The starting design is a 77-residue minibinder against an SRPBCC domain-containing protein from Bacteroidota.

Target sequence: METQIIKKSIEINAPAAKIWDVLLLDQYNRIWFAEFSPGTFADTDWQEGSKVVFKDDSGSGIIGTIVANQFGKLLSVEYTGILKADAEDYASKEAQQVKGGREIYRVAENNGATQLEIEADMGAEMYEMMAGAWDQALLKIKDLAEA

Starting binder: SNGEEDRSMTLEESRKRQYKLRRKFLRKLAKKIRKRLKKKGSPDLEKHLAELEKIDVKNMTFKTVIIIFLTVAILRS

Here is the predicted structure of the unmutated complex.
């Protein structure tokens, strides 16, 4: 019942195009995904309407749909199920717990400086812990983009 | 270049704080599970409690993250 939205913003002194590389390319996003869970990667082609699977080597993961990928402006993922023992699961009670959760990235470039805003649906119980992980992830995104 | 030392120190301190937050959260979650188990037995919650007590907060796997989400959902209902 008590779902909250993690909303965070960070200024990054890099072009939106570089930030997009950091968000989508495996070599970059593995680094900041690790602030949530080491070894996590995204299995996807990043096309709008395509499936994305965020997973590691444990056999577990979360499955979503790329709702929007507007280069340098908007990336939106909506969760649809889970990966369990390397099998996709959309229908179980477990899968239904994550279904509909959203993860949204908004980017606005102004004179070579860029604002990155994130929104992530989160249950109230986990909000503080996950908001802290997002703080670390955003700092990593900034570091990678400005490097 | 001039910010490298400051950046490194901030990130390391922030990770240390994040690990502390994870431990605190897991302790609170385990307490809630034990409280629910006193009222009503649940094989699922017993399994989740055993998994949660083994967690290395520095190396949480995706399996662990999913178990945490599922546990919170069970306790909410």
């Amino acid at each position: 019942m008590e779902t909250q939205i993690i909303k965070k913003s960070i200024e990054i002194n890099a072009p939106a195009a570089k930030i997009w590389d950091v968000l989508l390319l495996d070599q970059y996003n593995r680094i900041w995904f690790a602030e949530f869970s080491p070894g996590t990667f995204a299995d996807t082609d990043w096309q709008e309407g395509s499936k994305v699977v965020f997973k590691d080597d444990s056999g577990s993961g979360i499955i979503g749909t790329i709702v929007a990928n507007q280069f340098g402006k908007l990336l939106s993922v909506e969760y649809t199920g889970i990966l369990k023992a390397d099998a996709e699961d959309y229908a179980s009670k477990e899968a239904q717990q994550v279904k509909g959760g959203r993860e949204i990235y908004r980017v606005a470039e102004n004179n070579g400086a860029t604002q990155l805003e994130i929104e992530a649906d989160m249950g109230a119980e986990m909000y503080e812990m996950m908001a802290g992980a997002w703080d670390q992830a955003l700092l990593k995104i900034k570091d990678l983009a400005e490097a | 270049s001039n910010g490298e030392e400051d950046r490194s120190m901030t990130l390391e301190e922030s990770r240390k704080r994040q690990y502390k937050l994870r431990r605190k959260f897991l302790r609170k979650l385990a307490k809630k599970i034990r409280k629910r188990l006193k009222k009503k037995g649940s094989p699922d919650l017993e399994k989740h409690l055993a998994e949660l007590e083994k967690i290395d907060v520095k190396n949480m796997t995706f399996k662990t993250v999913i178990i945490i989400f599922l546990t919170v959902a069970i306790l909410r209902s």

The binder rests on the target mainly through two helices. Helix 1 lies along the target's helical stretch from M126 to K140 and also reaches target E35. Helix 3 begins against the target's strands and loops around S37, D56 and S60, then passes target E94 and Q97 to end near E125.

All structures and outcomes here are computed rather than measured in an assay. Each design makes one substitution in the template, the best binder so far, which is initially the starting design.

## Design 1: F25->Y

Binder F25, in helix 1, packs against target M126 and M129. Is F25->Y deleterious to binding?

Result: Yes, it is predicted to be deleterious, and F25 stays. The tyrosine touches target E125 and M129 but leaves M126, and binder F62 loses its backbone hydrogen bond to target S37. A hydroxyl probably suits this greasy methionine patch poorly.

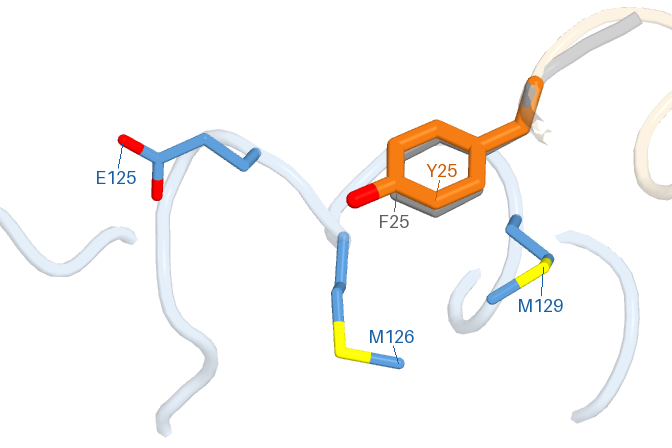
F25->Y beside target E125, M126 and M129, with the old side chain gray, the new one orange and target residues blue. Each close-up shows one of several predicted models, with close polar atoms joined by dashes; the text follows the consensus of the predictions, so the two can differ.

## Design 2: F69->Y

Binder F69, in helix 3, rests on target M122 and M126. A quick check on F69->Y: gain, loss, or wash?

Result: A predicted loss, so F69 stays. The tyrosine keeps target M126 but loses M122, although binder I66 picks up target I82. Again, the likely cost is a polar group among methionines.

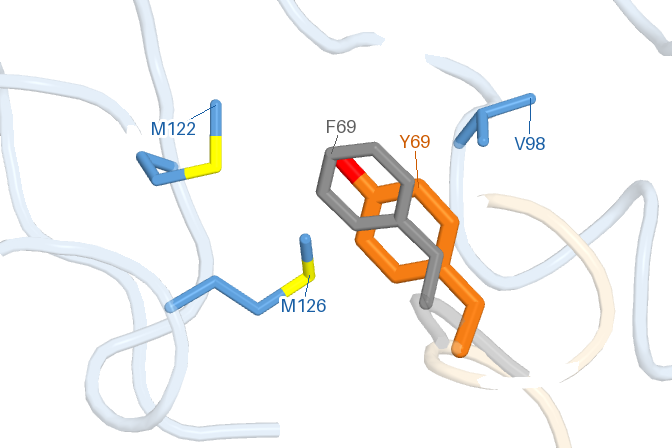
F69->Y with target V98, M122 and M126.

## Design 3: F62->L

Binder F62, early in helix 3, contacts target T40, F54, K55, D56, S60, G61 and I62, and its backbone hydrogen-bonds to S37 and D56. Could F62->L be a favourable change for binding?

Result: Yes, it is predicted to be favourable, and L62 enters the template. Leucine keeps both backbone bonds and adds packing with target S37, while giving up F54, G61 and I62. A smaller hydrophobic side chain may fit here with less strain, even though it reaches less of the target.

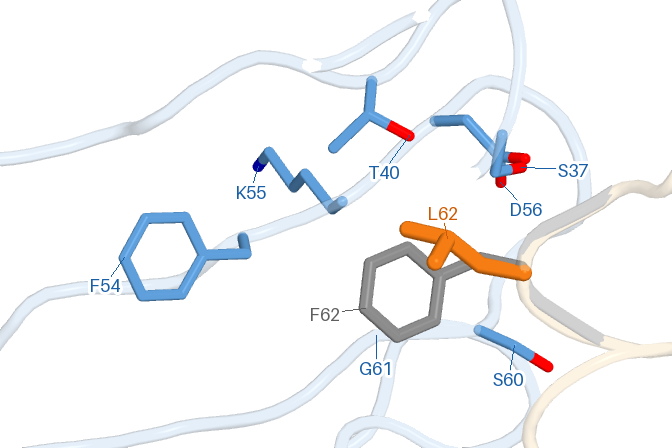
F62->L among target S37, T40, F54, K55, D56, S60 and G61.

## Design 4: L62->Y

Binder L62 now sits against target S37, T40, K55, D56 and S60. Is binding lost with L62->Y?

Result: Yes, predicted binding declines sharply, and L62 stays. Tyrosine recovers the packing that phenylalanine had, but loses the backbone bond to target S37. The ring and its hydroxyl probably crowd the site and displace the backbone.

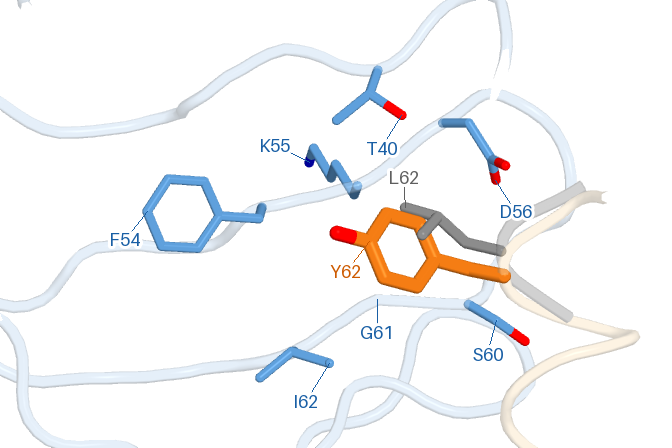
L62->Y among target T40, F54, K55, D56, S60, G61 and I62.

## Design 5: L70->N

Binder L70, in helix 3, leans on target E94. Suppose L70->N were present. Would this become a poorer binder?

Result: No, it is predicted to be about as good as before, and the template is unchanged. Asparagine also touches target E94, suggesting that this contact does not need a hydrophobic side chain.

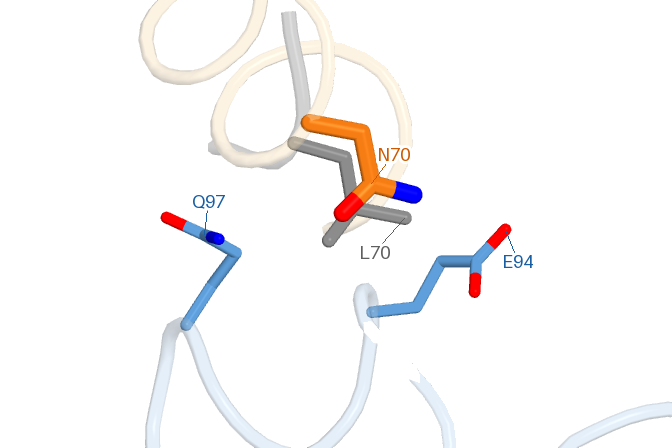
L70->N beside target E94 and Q97.

## Design 6: S14->Q

Binder S14, in helix 1, only grazes target Q136 and L139. How does the S14->Q variant bind compared with the template?

Result: It is predicted to bind much as the template does, and is not kept. Glutamine brushes the same residues and target D135, apparently too lightly to matter.

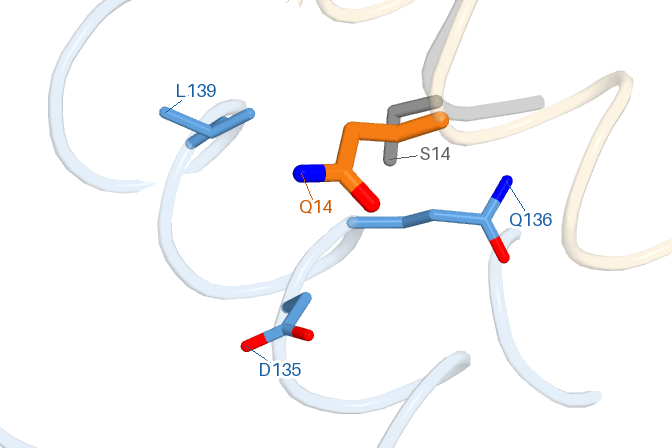
S14->Q near target D135, Q136 and L139.

## Design 7: L62->G

Binder L62 combines side-chain packing with backbone bonds to target S37 and D56. Is L62->G deleterious to binding?

Result: Yes, it is predicted to be severely deleterious, and L62 stays. The binder can no longer be placed reliably, so there are no new contacts to interpret. Glycine removes the side chain and loosens helices, and either effect could undo an anchor.

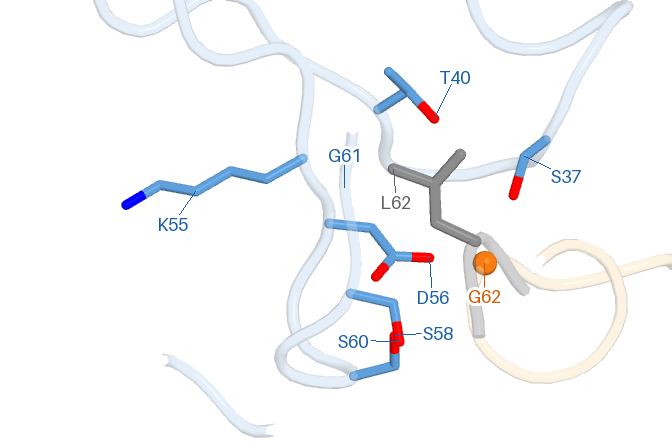
L62->G with target S37, T40, K55, D56, S58, S60 and G61.

## Design 8: M60->L

Binder M60, in the loop before helix 3, hydrogen-bonds through its backbone to target S37. Is M60->L a gain, a loss, or a wash?

Result: A predicted wash, so M60 stays. Leucine makes the same bond, as expected for a main-chain contact. Binder S14 also gains a backbone bond to target Q136, without evident benefit.

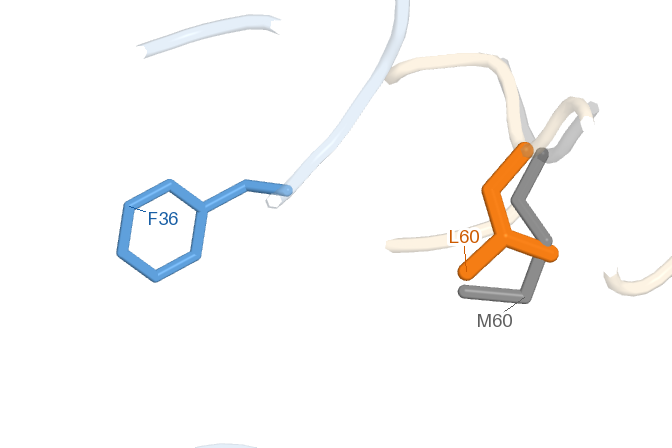
M60->L near target F36.

## Design 9: S14->A

Binder S14 still makes only light contact with target Q136 and L139. Would you call S14->A favourable for binding?

Result: Yes, the prediction is favourable, and A14 joins the template. Alanine grazes the same residues, while binder L11 loses contact with target L139, so the contacts do not explain the gain. Alanine's strong helical preference and small nonpolar surface may offer something that serine and glutamine do not.

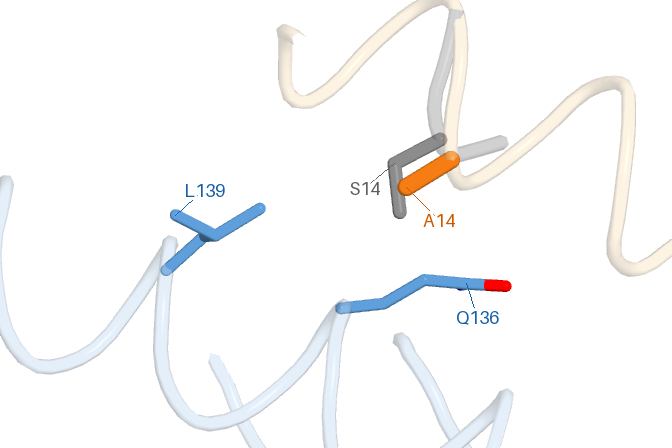
S14->A beside target Q136 and L139.

## Design 10: E5->V

Binder E5, in the N-terminal loop, has no consistent partner on the target. Is binding lost with E5->V?

Result: No, predicted binding is preserved, and the template keeps E5. Valine pairs backbone to backbone with target S9 and packs against I10, L138 and L139, while binder N2 hydrogen-bonds to target Y127. The cost of ordering a flexible tail may cancel these additions.

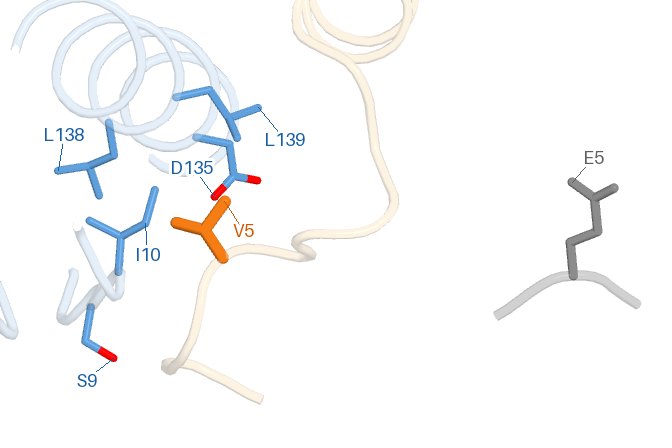
E5->V, with the old binder laid onto the new pose, near target S9, I10, D135, L138 and L139.

## Design 11: Q18->L

Binder Q18, in helix 1, hydrogen-bonds to the backbone of target M129 and A133 and lies against G132, A133 and Q136. Suppose Q18->L were present. Would the binder be poorer?

Result: Yes, it is predicted to be far poorer, and the substitution is dropped. Leucine retains only the packing with target A133. Its branched, nonpolar side chain cannot form hydrogen bonds and probably fits badly so close to the target helix.

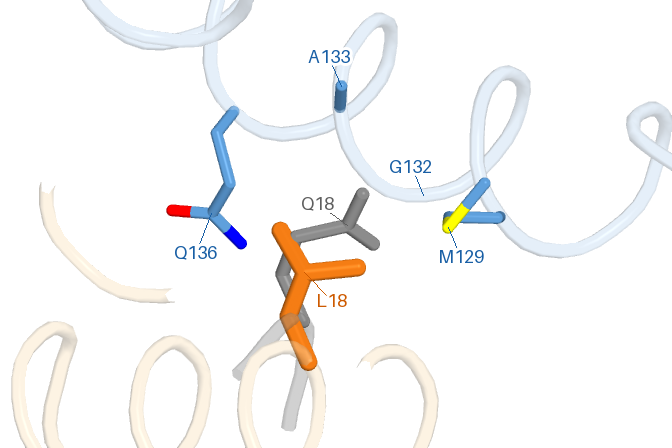
Q18->L against target M129, G132, A133 and Q136.

## Design 12: R76->N

Binder R76, at the end of helix 3, lies against target E125 and forms a salt bridge with it. How does R76->N compare with the template?

Result: Its modelled binding is about the same, and R76 stays. Asparagine hydrogen-bonds to target E125, which may make up for the bridge, or the bridge may simply be worth little.

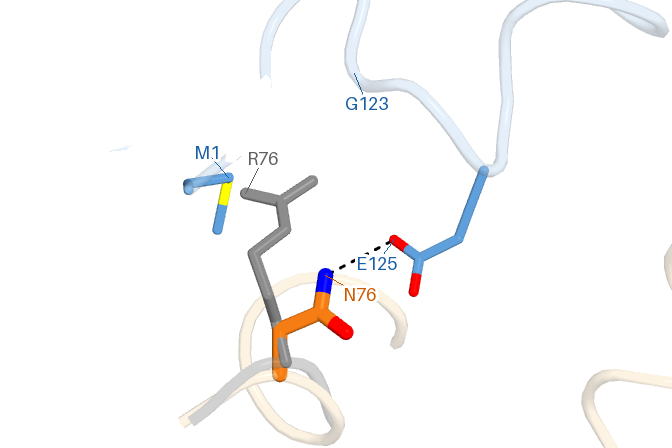
R76->N with target M1, G123 and E125.

## Design 13: R76->Y

The template retains the charge pair between binder R76 and target E125. Is R76->Y deleterious?

Result: No, it is predicted to be neutral, and is not carried forward. Tyrosine merely packs against target E125, while binder L62 gains contact with target S60. With both uncharged replacements tolerated, the salt bridge appears dispensable.

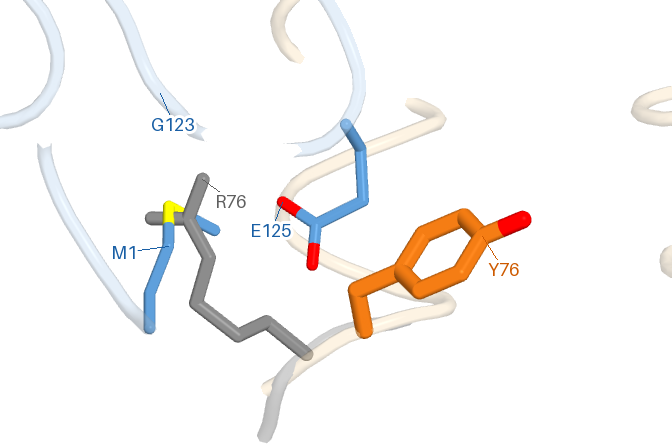
R76->Y with target M1, G123 and E125.

## Design 14: R17->K

Binder R17, in helix 1, just brushes target D135. A quick check on R17->K: gain, loss, or wash?

Result: A computed wash, leaving R17 in place. Lysine keeps the positive charge but has no lasting target contact, so the light touch on target D135 probably contributes little.

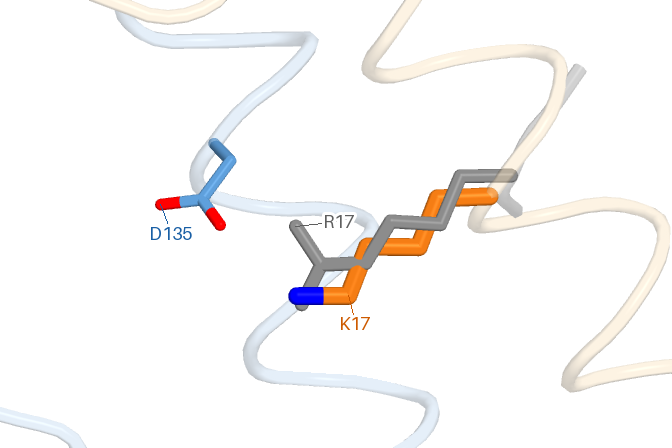
R17->K near target D135.

## Design 15: Q18->S

Binder Q18 bonds to the target backbone at M129 and A133 and contacts G132, A133 and Q136. Is Q18->S a favourable change?

Result: Yes, it is predicted to be favourable, and S18 enters the template. Serine packs against target G132 and Q136 and hydrogen-bonds to Q136. Binder R22 also gains a bond to target Q136, and binder L11 regains target L139. Further away, binder L62 shifts its packing from target S37 to S60, and binder I68 leaves target M126. A small polar residue may let the helices settle together while still offering the hydrogen bond that leucine cannot.

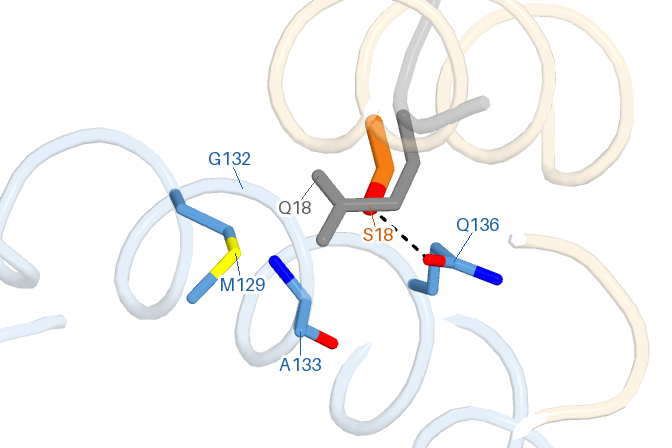
Q18->S against target M129, G132, A133 and Q136.

## Design 16: E5->V

In the template that now carries S18, binder E5 still lacks a stable target contact. Is binding lost with E5->V in this setting?

Result: No, it is predicted to be preserved, and E5 stays. Valine again engages target S9, I10, L138 and L139. Binder S1 bonds to target K8, and binder N2 to the backbone of target I5 and K7, while binder S18 loses target G132. Docking the tail again seems to bring no net benefit.

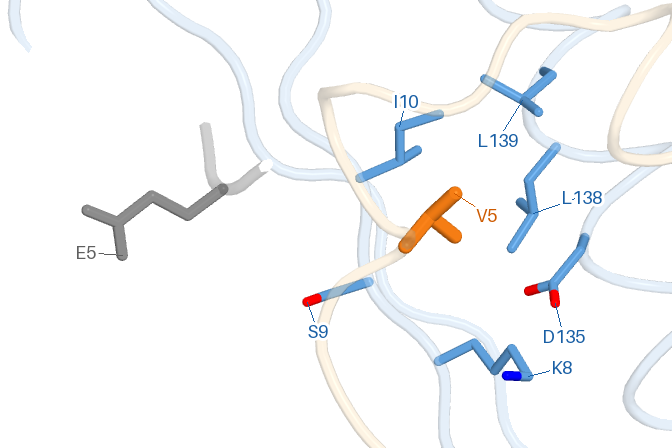
E5->V, with the old binder laid onto the new pose, near target K8, S9, I10, D135, L138 and L139.

## Design 17: R22->V

Binder R22, in helix 1, hydrogen-bonds to target Q136 and the backbone of target E35, and rests on M129. Suppose R22->V were present. Would this be a poorer binder?

Result: Yes, it is predicted to be poorer, so R22 stays. Valine keeps target M129 but neither hydrogen bond. Binder S18 also loses target G132, and binder I66 loses target I82. Arginine's reach and polar tip probably tie two parts of the target surface to the binder.

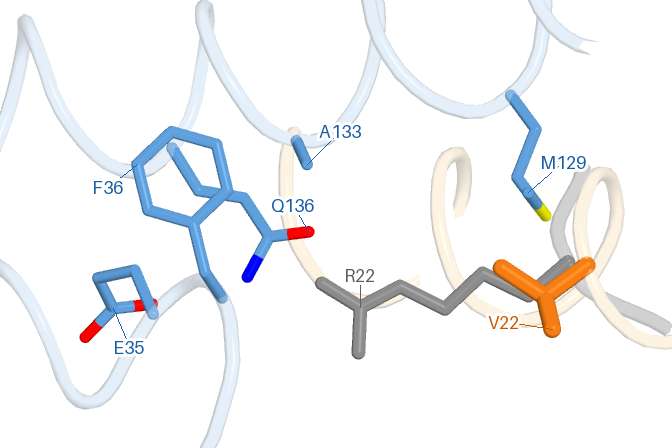
R22->V among target E35, F36, M129, A133 and Q136.

## Design 18: R7->T

Binder R7, in the N-terminal loop, makes no persistent contact with the target. How does R7->T bind relative to the template?

Result: It is expected to bind about as the template does, and is not adopted. Threonine finds no regular partner either, which likely explains the indifference.

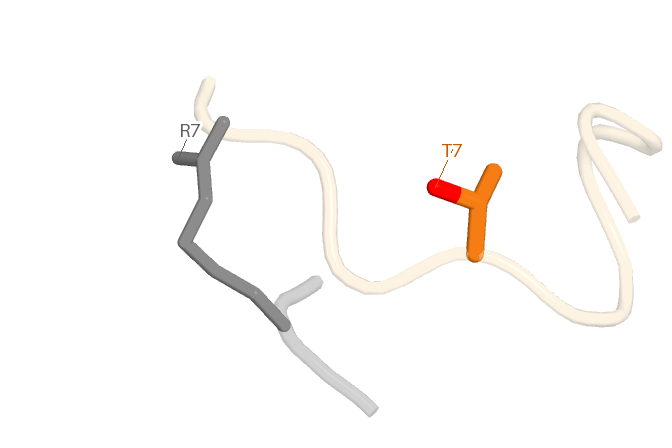
R7->T, with the old binder laid onto the new pose and no target residue close enough to draw.

## Design 19: K63->H

Binder K63, in helix 3, makes a backbone hydrogen bond to target S58. Is K63->H deleterious to binding?

Result: No, the prediction is neutral, and K63 stays. Histidine keeps the bond, presumably because it depends on the main chain alone.

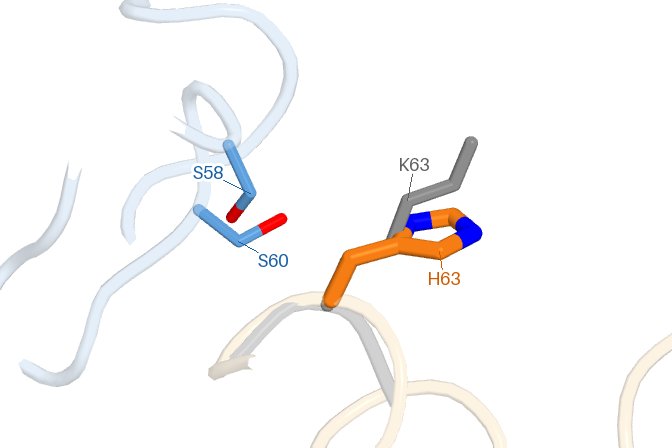
K63->H beside target S58 and S60.

## What this target wants

The best design overall is design 15, which carries S14->A, Q18->S and F62->L and is predicted to bind far better than the starting design.

Final binder: SNGEEDRSMTLEEARKRSYKLRRKFLRKLAKKIRKRLKKKGSPDLEKHLAELEKIDVKNMTLKTVIIIFLTVAILRS

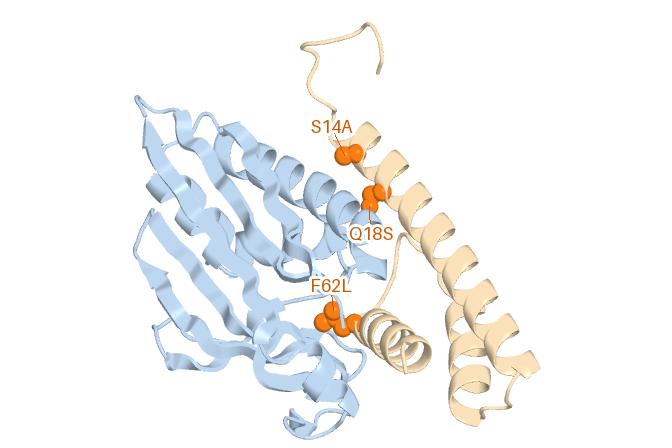
The whole final complex, with the target pale blue, the binder pale orange and the side chains changed by S14->A, Q18->S and F62->L as orange spheres.

The predictions favour a medium-sized hydrophobic anchor at binder position 62, against target T40, K55, D56 and S60. Leucine does better than phenylalanine, while tyrosine and glycine fall far below leucine. At binder positions 25 and 69, which face the methionine patch around target M126, they favour phenylalanine over tyrosine.

Along helix 1, they favour small residues facing the target helix near Q136: alanine at position 14 and a hydrogen-bonding serine at position 18, where leucine is strongly disfavoured. Position 22 does better with arginine, whose long polar side chain reaches target E35 and Q136, than with valine.

Binder positions 5, 7, 17, 60, 63, 70 and 76 tolerate the substitutions tried, and extra tail contacts alone do not improve predicted binding. The changes to avoid, by these predictions, are adding hydroxyls against the methionines, overfilling or emptying the site at position 62, and removing the ability to hydrogen-bond at positions 18 and 22.